Target, an F-box domain-containing protein from Mesangiospermae: MGASLSSQTEGTNRTGMRPGLGDIPEGCLACVFMNLTPPEICNLARLNRAFRGAASSDSIWVKKLPTNYQDLLNLLPPERYQNMSKKDIFALLSRPVPFDDGYKEVWLDRVTGRVCMAISAKGMAITGIDDRRYWNRVSTEESRFDINIITFRC

Starting design, a 92-residue minibinder: DLDVTLASGAGVRTVTVRIPGDDDDDTGTLTITAVKSDDHLTLDADSTLPTDAVIIAVLLVLARLLDQPDYDDVVQITVRHRGETVTLRRRR

The target site is mostly helical. It offers a hydrophobic surface, including L21, I24, C28, V32, L36, L44, L47 and F51, alongside polar N35, E40 and N43. The binder meets it with its first helix and strands 5 and 6. All structures and binding outcomes here are computed, not measured.

## Round 1

Problem: What do the binder mutations I56T and R64K in the helix and V86W in strand 6 do?

Solution: The modelled interface improves, and all three are kept. The larger W86 touches target G20 as well as L21. T56 loses target C28 and C31, while K64 keeps the salt bridge to target E40 but drops a hydrogen bond to N35. The pose shifts, giving binder R91 a backbone hydrogen bond with target R46. No single mutation can be credited.

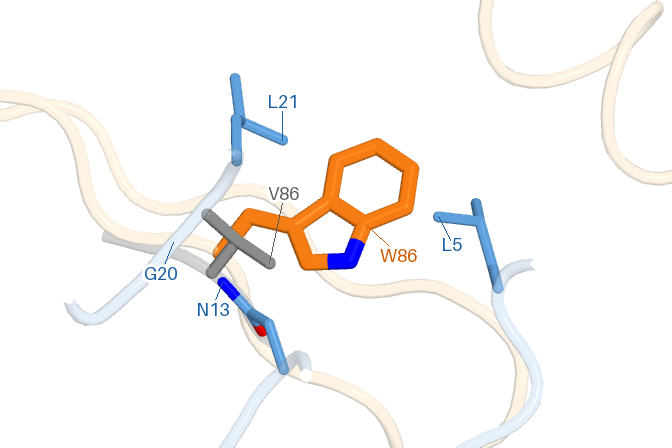
V86W near target G20 and L21, with the old side chain gray, the new one orange and target residues blue. In every panel, a dashed line is a polar contact in that particular model; only those that persist from model to model count as bonds in the text.

## Round 2

Problem: How do R91H and R92G, at the binder's tail, fare?

Solution: The calculation disfavors them and finds no reliable pose. R91 bonds to target R46 through backbone atoms, which histidine also has, and R92 has no stable contact, so the contacts leave this loss unexplained.

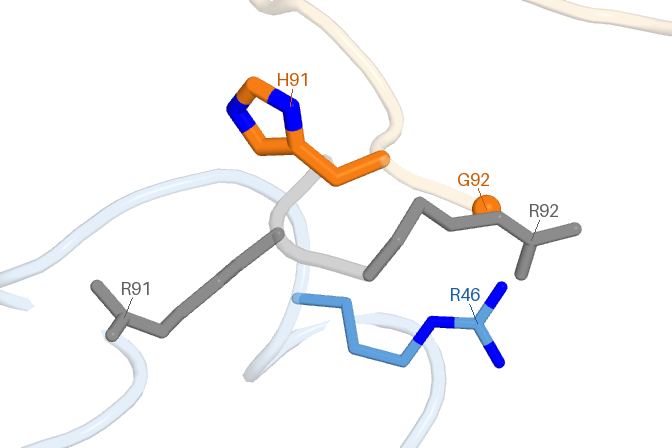
R91H and R92G beside target R46.

## Round 3

Problem: What follows from L62V in the helix and L88I in strand 6?

Solution: The pair is predicted to be severely damaging, and the pose becomes uncertain. Binder L62 rests on target L44 and L47, and L88 on target L21 and L47. Both replacements branch nearer the backbone and may fit this patch poorly.

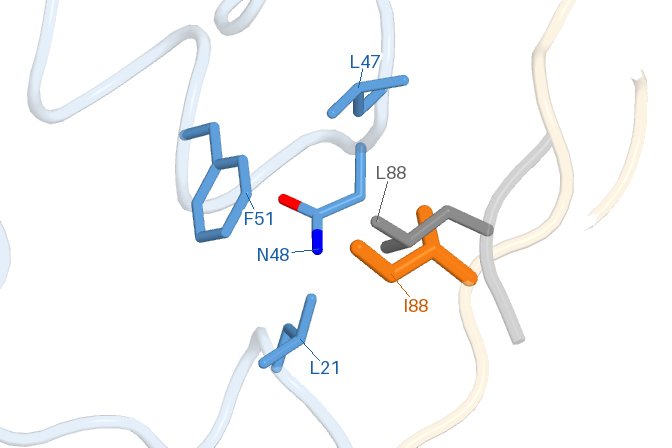
L88I with target L21, L47 and F51.

## Round 4

Problem: What is the effect of D52E, K64L, I77V and E84D?

Solution: They come out far behind in the prediction, without a dependable pose. Leucine cannot replace binder K64's salt bridge to target E40, and valine shortens I77, which touches target L47. Either could matter, whereas binder D52 and E84 have little or no contact to lose.

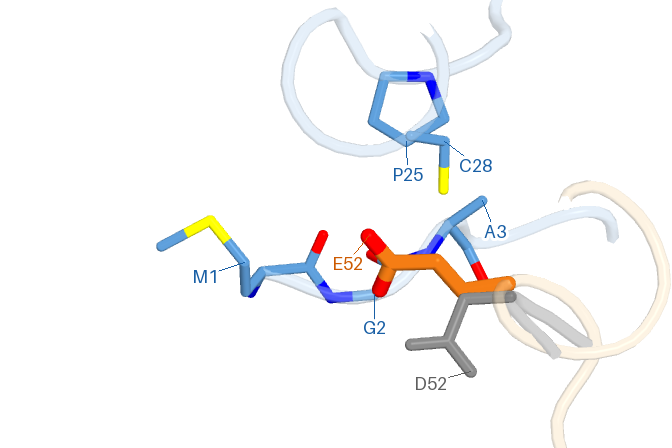
D52E near target P25 and C28.

## Round 5

Problem: What happens with L2Y near the binder's N terminus and D67T in the helix?

Solution: They are predicted to be tolerated, with no clear gain, and are not kept. T67 removes a negative charge beside target E40 but gives up a hydrogen bond to target N43, changes that may offset each other. The pose shifts, and binder Y2 finds no lasting contact.

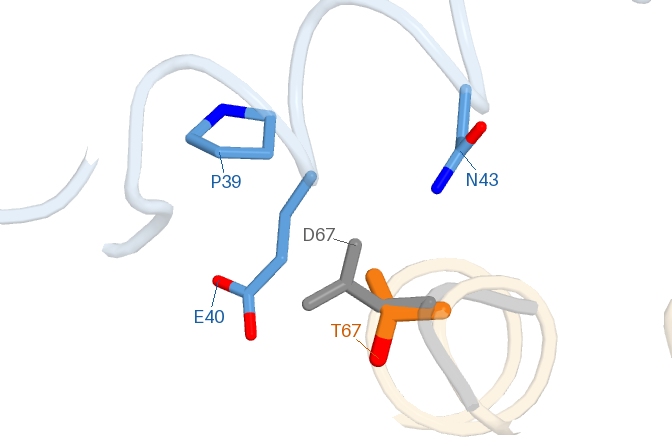
D67T beside target E40 and N43.

## Round 6

Problem: How does the binder respond to L59I, E84W and W86S?

Solution: The modelled interface deteriorates sharply, and no pose is convincing. Binder L59 lies against target V32 and F51, where isoleucine's shape may fit less well. Serine also removes the W86 ring that covers target G20 and L21. Binder E84 has no steady partner.

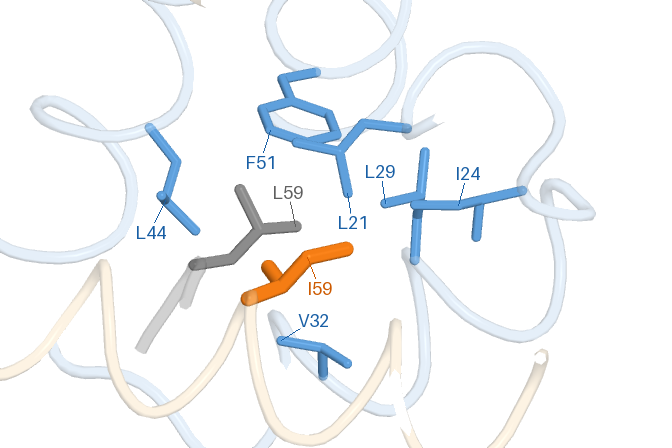
L59I among target V32, L44 and F51.

## Round 7

Problem: What comes of T56P, K64R and E84A?

Solution: This set is expected to reduce affinity. Binder R64 preserves the salt bridge to target E40, and A84 stays out of contact. P56 trades target V32 for C28, and binder L60 also loses V32 as the pose shifts. Proline lacks a backbone NH and may distort the helix.

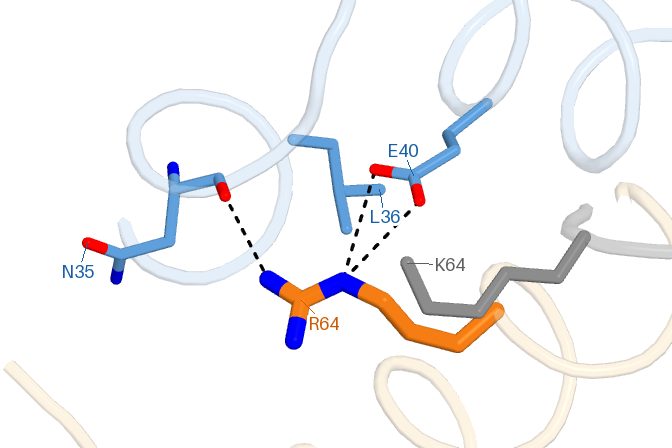
K64R with target N35, L36 and E40.

## Round 8

Problem: What if L2Y and D67T are combined with I55L and L60I in the helix?

Solution: The calculation favors all four together, making this the best design so far. In a shifted pose, binder Y2 lies on target C31 and N35 and forms a backbone hydrogen bond to N35. I60 adds target N35 to V32 and L36, and L55 stays on target I24. Since L2Y and D67T gave no gain by themselves, the helix mutations at 55 and 60 probably contribute, perhaps by repositioning the binder.

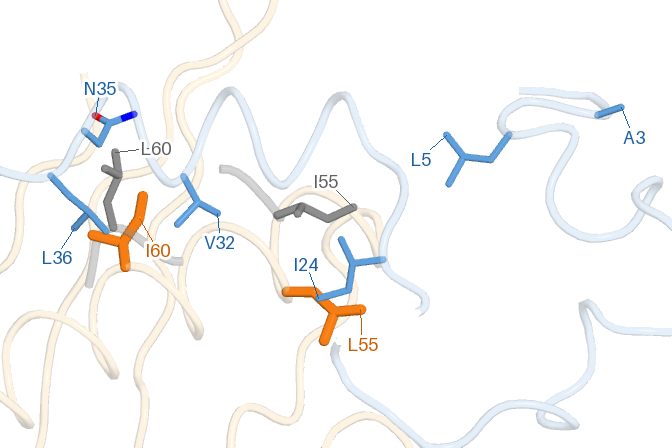
L60I and I55L with target I24, V32, N35 and L36.

## Round 9

Problem: Where do L62M in the helix and R89H in strand 6 lead?

Solution: They are predicted to be advantageous and are carried forward. M62 touches target L47 as leucine did, and H89, like arginine, only grazes it. Binder T67 gains a hydrogen bond to target N43, though several packing contacts disappear elsewhere. Flexible methionine may settle more easily, but the contacts offer no clear explanation.

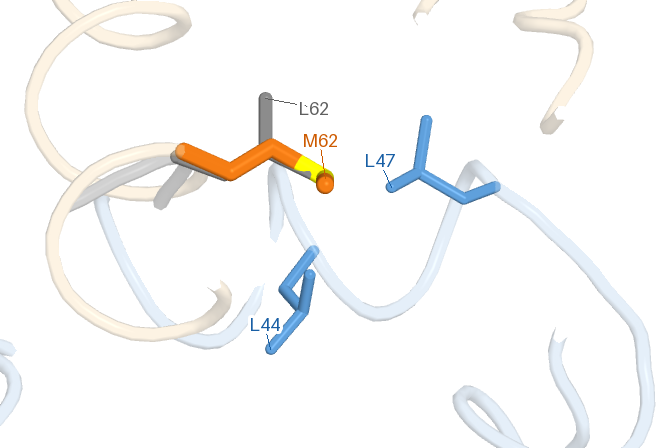
L62M near target L44 and L47.

## Round 10

Problem: What do the helix mutations L55Q and K64P produce?

Solution: The modelled interface deteriorates greatly and has no trustworthy pose. Binder L55 only brushes target I24, but K64 packs against target L36 and pairs with E40. Proline removes that charge and may bend the helix, making it the likelier cause.

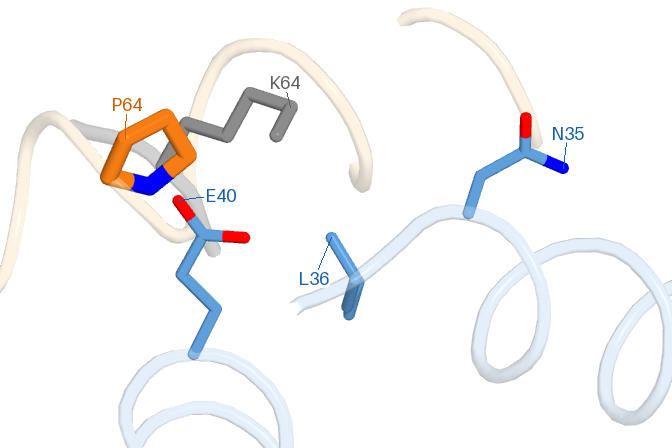
K64P beside target L36 and E40.

## Round 11

Problem: How do L59F, I60L, K64L and T87I perform?

Solution: They are strongly disfavored by the calculation, leaving the pose unresolved. Phenylalanine at binder 59 may crowd target V32 and F51, and L64 cannot form the salt bridge to target E40. I60L undoes part of round 8 beside target N35, while binder T87 has no stable contact.

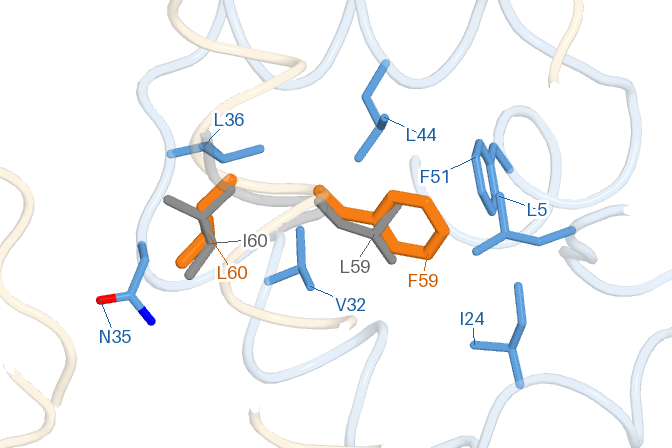
L59F and I60L with target V32, N35, L36 and F51.

## Round 12

Problem: What results from A63R, K64H and E84H?

Solution: A large reduction in affinity is expected, with no credible pose. Binder A63 nestles against target L36, E40 and L44, probably leaving little room for arginine. Histidine, shorter than lysine and mostly neutral, is also a doubtful partner for target E40.

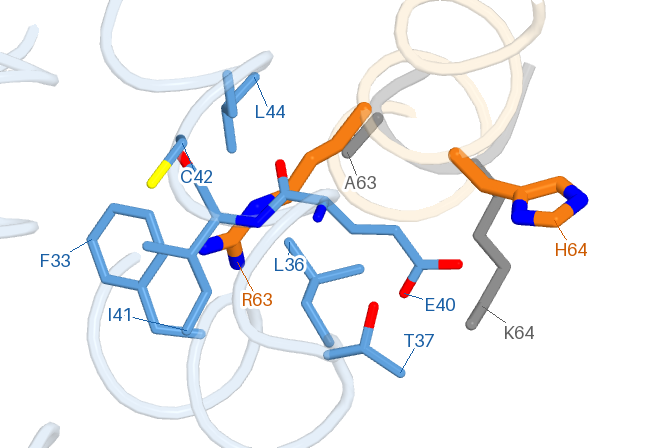
A63R and K64H against target L36, E40 and L44.

## Round 13

Problem: What about T56V in the helix and W86L in strand 6?

Solution: The prediction comes out about level, so the best design so far stands. V56 adds target C28 to C31 and V32. L86 touches target L21, whereas W86 has no steady contact at this stage. Extra contacts evidently need not bring a predicted gain.

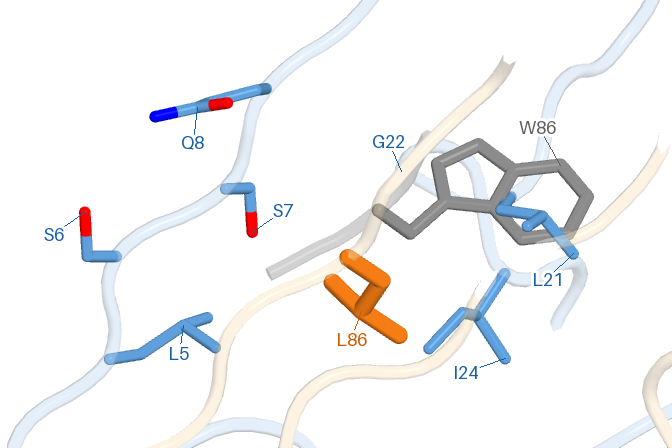
W86L near target L21 and I24.

## Round 14

Problem: What do L66S in the helix and H89I in strand 6 change?

Solution: The variant falls far behind in the prediction. Binder S66 hydrogen-bonds to target N43 but abandons target L47, and binder T67 loses its own bond to N43. I89 gives up only a marginal touch on L47. Losing hydrophobic cover for no net gain in hydrogen bonds plausibly explains the drop.

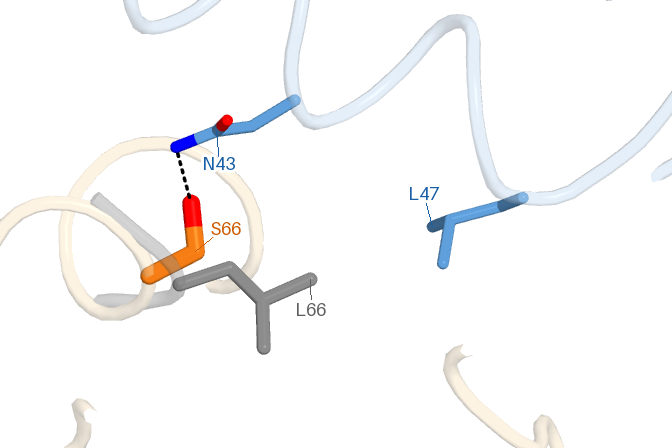
L66S with target N43 and L47.

## Round 15

Problem: What is the outcome of D25G in strand 3 and T56I in the helix?

Solution: They are expected to enhance affinity, and both are kept. The restored I56 covers target C28 as well as C31 and V32, and binder L59 gains target L44. Isoleucine suits this nonpolar patch, although G25, which has no stable target contact, could contribute indirectly.

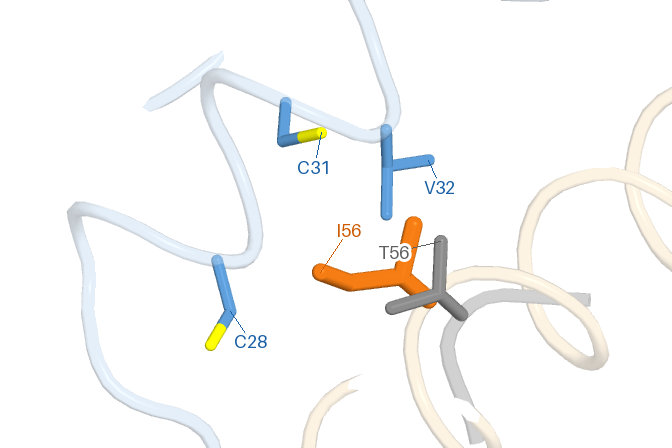
T56I against target C28, C31 and V32.

## Round 16

Problem: How do I56T and the loop mutations R82N and R91Q turn out?

Solution: They are predicted to be damaging. The pose shifts, binder T56 loses target C28, and L59 loses target L44. The loop positions have little or no contact either way. Mirroring round 15, this suggests isoleucine is preferred at 56, so round 1 may have gained despite its threonine.

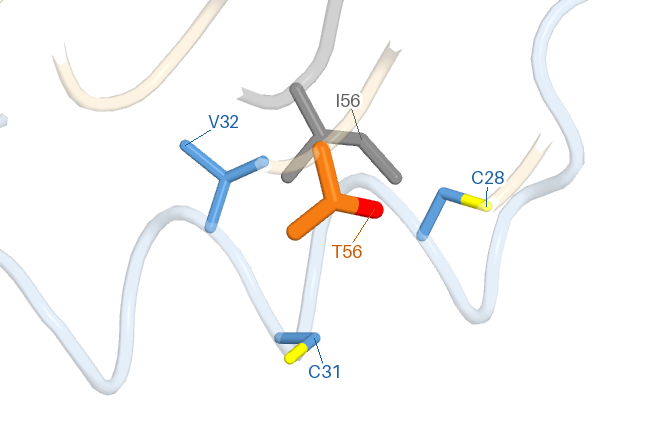
I56T against target C28, C31 and V32.

## Round 17

Problem: What happens with L59G, I60A, A63I and R91E?

Solution: The calculation heavily disfavors them and settles on no pose. G59 removes a side chain touching target I24, V32, L44 and F51, and A60 shrinks one touching target V32, N35 and L36. I63 adds bulk where alanine already fits closely. Binder R91 only skims target R46, so the helix mutations are the likelier cause.

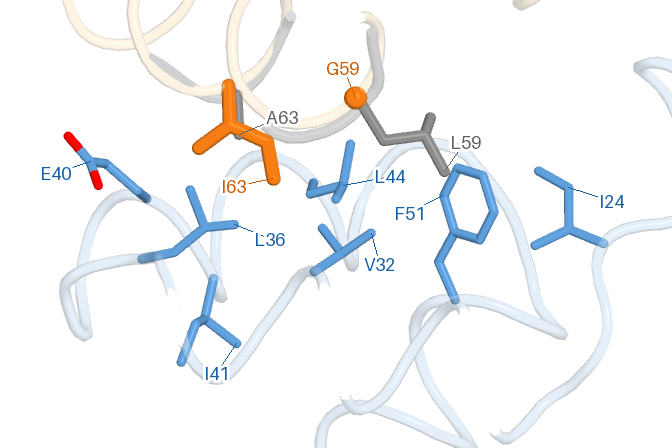
A63I and L59G among target V32, L36, L44 and F51.

## What the target wants

The best design overall comes from round 15 and is far ahead of the start in the prediction, with a confidently modelled interface.

Final design: DYDVTLASGAGVRTVTVRIPGDDDGDTGTLTITAVKSDDHLTLDADSTLPTDAVLIAVLIVMAKLLTQPDYDDVVQITVRHRGETWTLHRRR

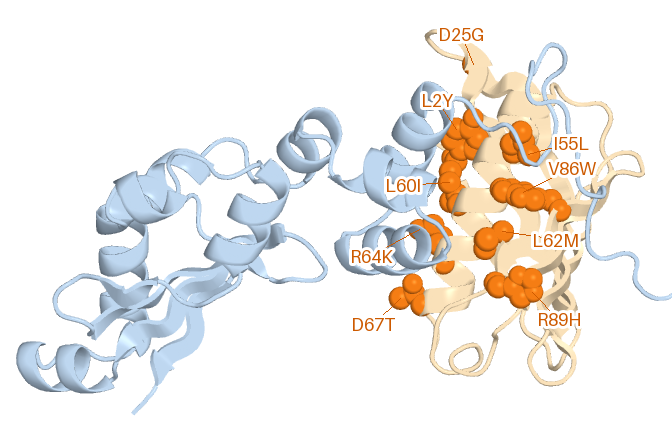
The final complex, with the target pale blue, the binder pale orange and side chains that differ from the start as orange spheres.

The predictions favor a binder helix with a closely fitted aliphatic face: I56 on target C28, C31 and V32, L59 between target I24, V32, L44 and F51, I60 on target V32, N35 and L36, and L66 on target L47. Binder 63 appears to need a small side chain such as alanine.

At the polar edge, they favor a positive residue at binder 64 to pair with target E40, and accept neutral T67, which bonds to target N43. Binder Y2 adds a contact with target N35, while T85, W86 and R90 touch target L5, L21 and L47, respectively.

Because mutations always come in groups, the warnings are inferences. The predictions argue against proline in the helix, losing the charge at 64, enlarging 63, reshaping or removing the leucine at 59, and making 66 small and polar.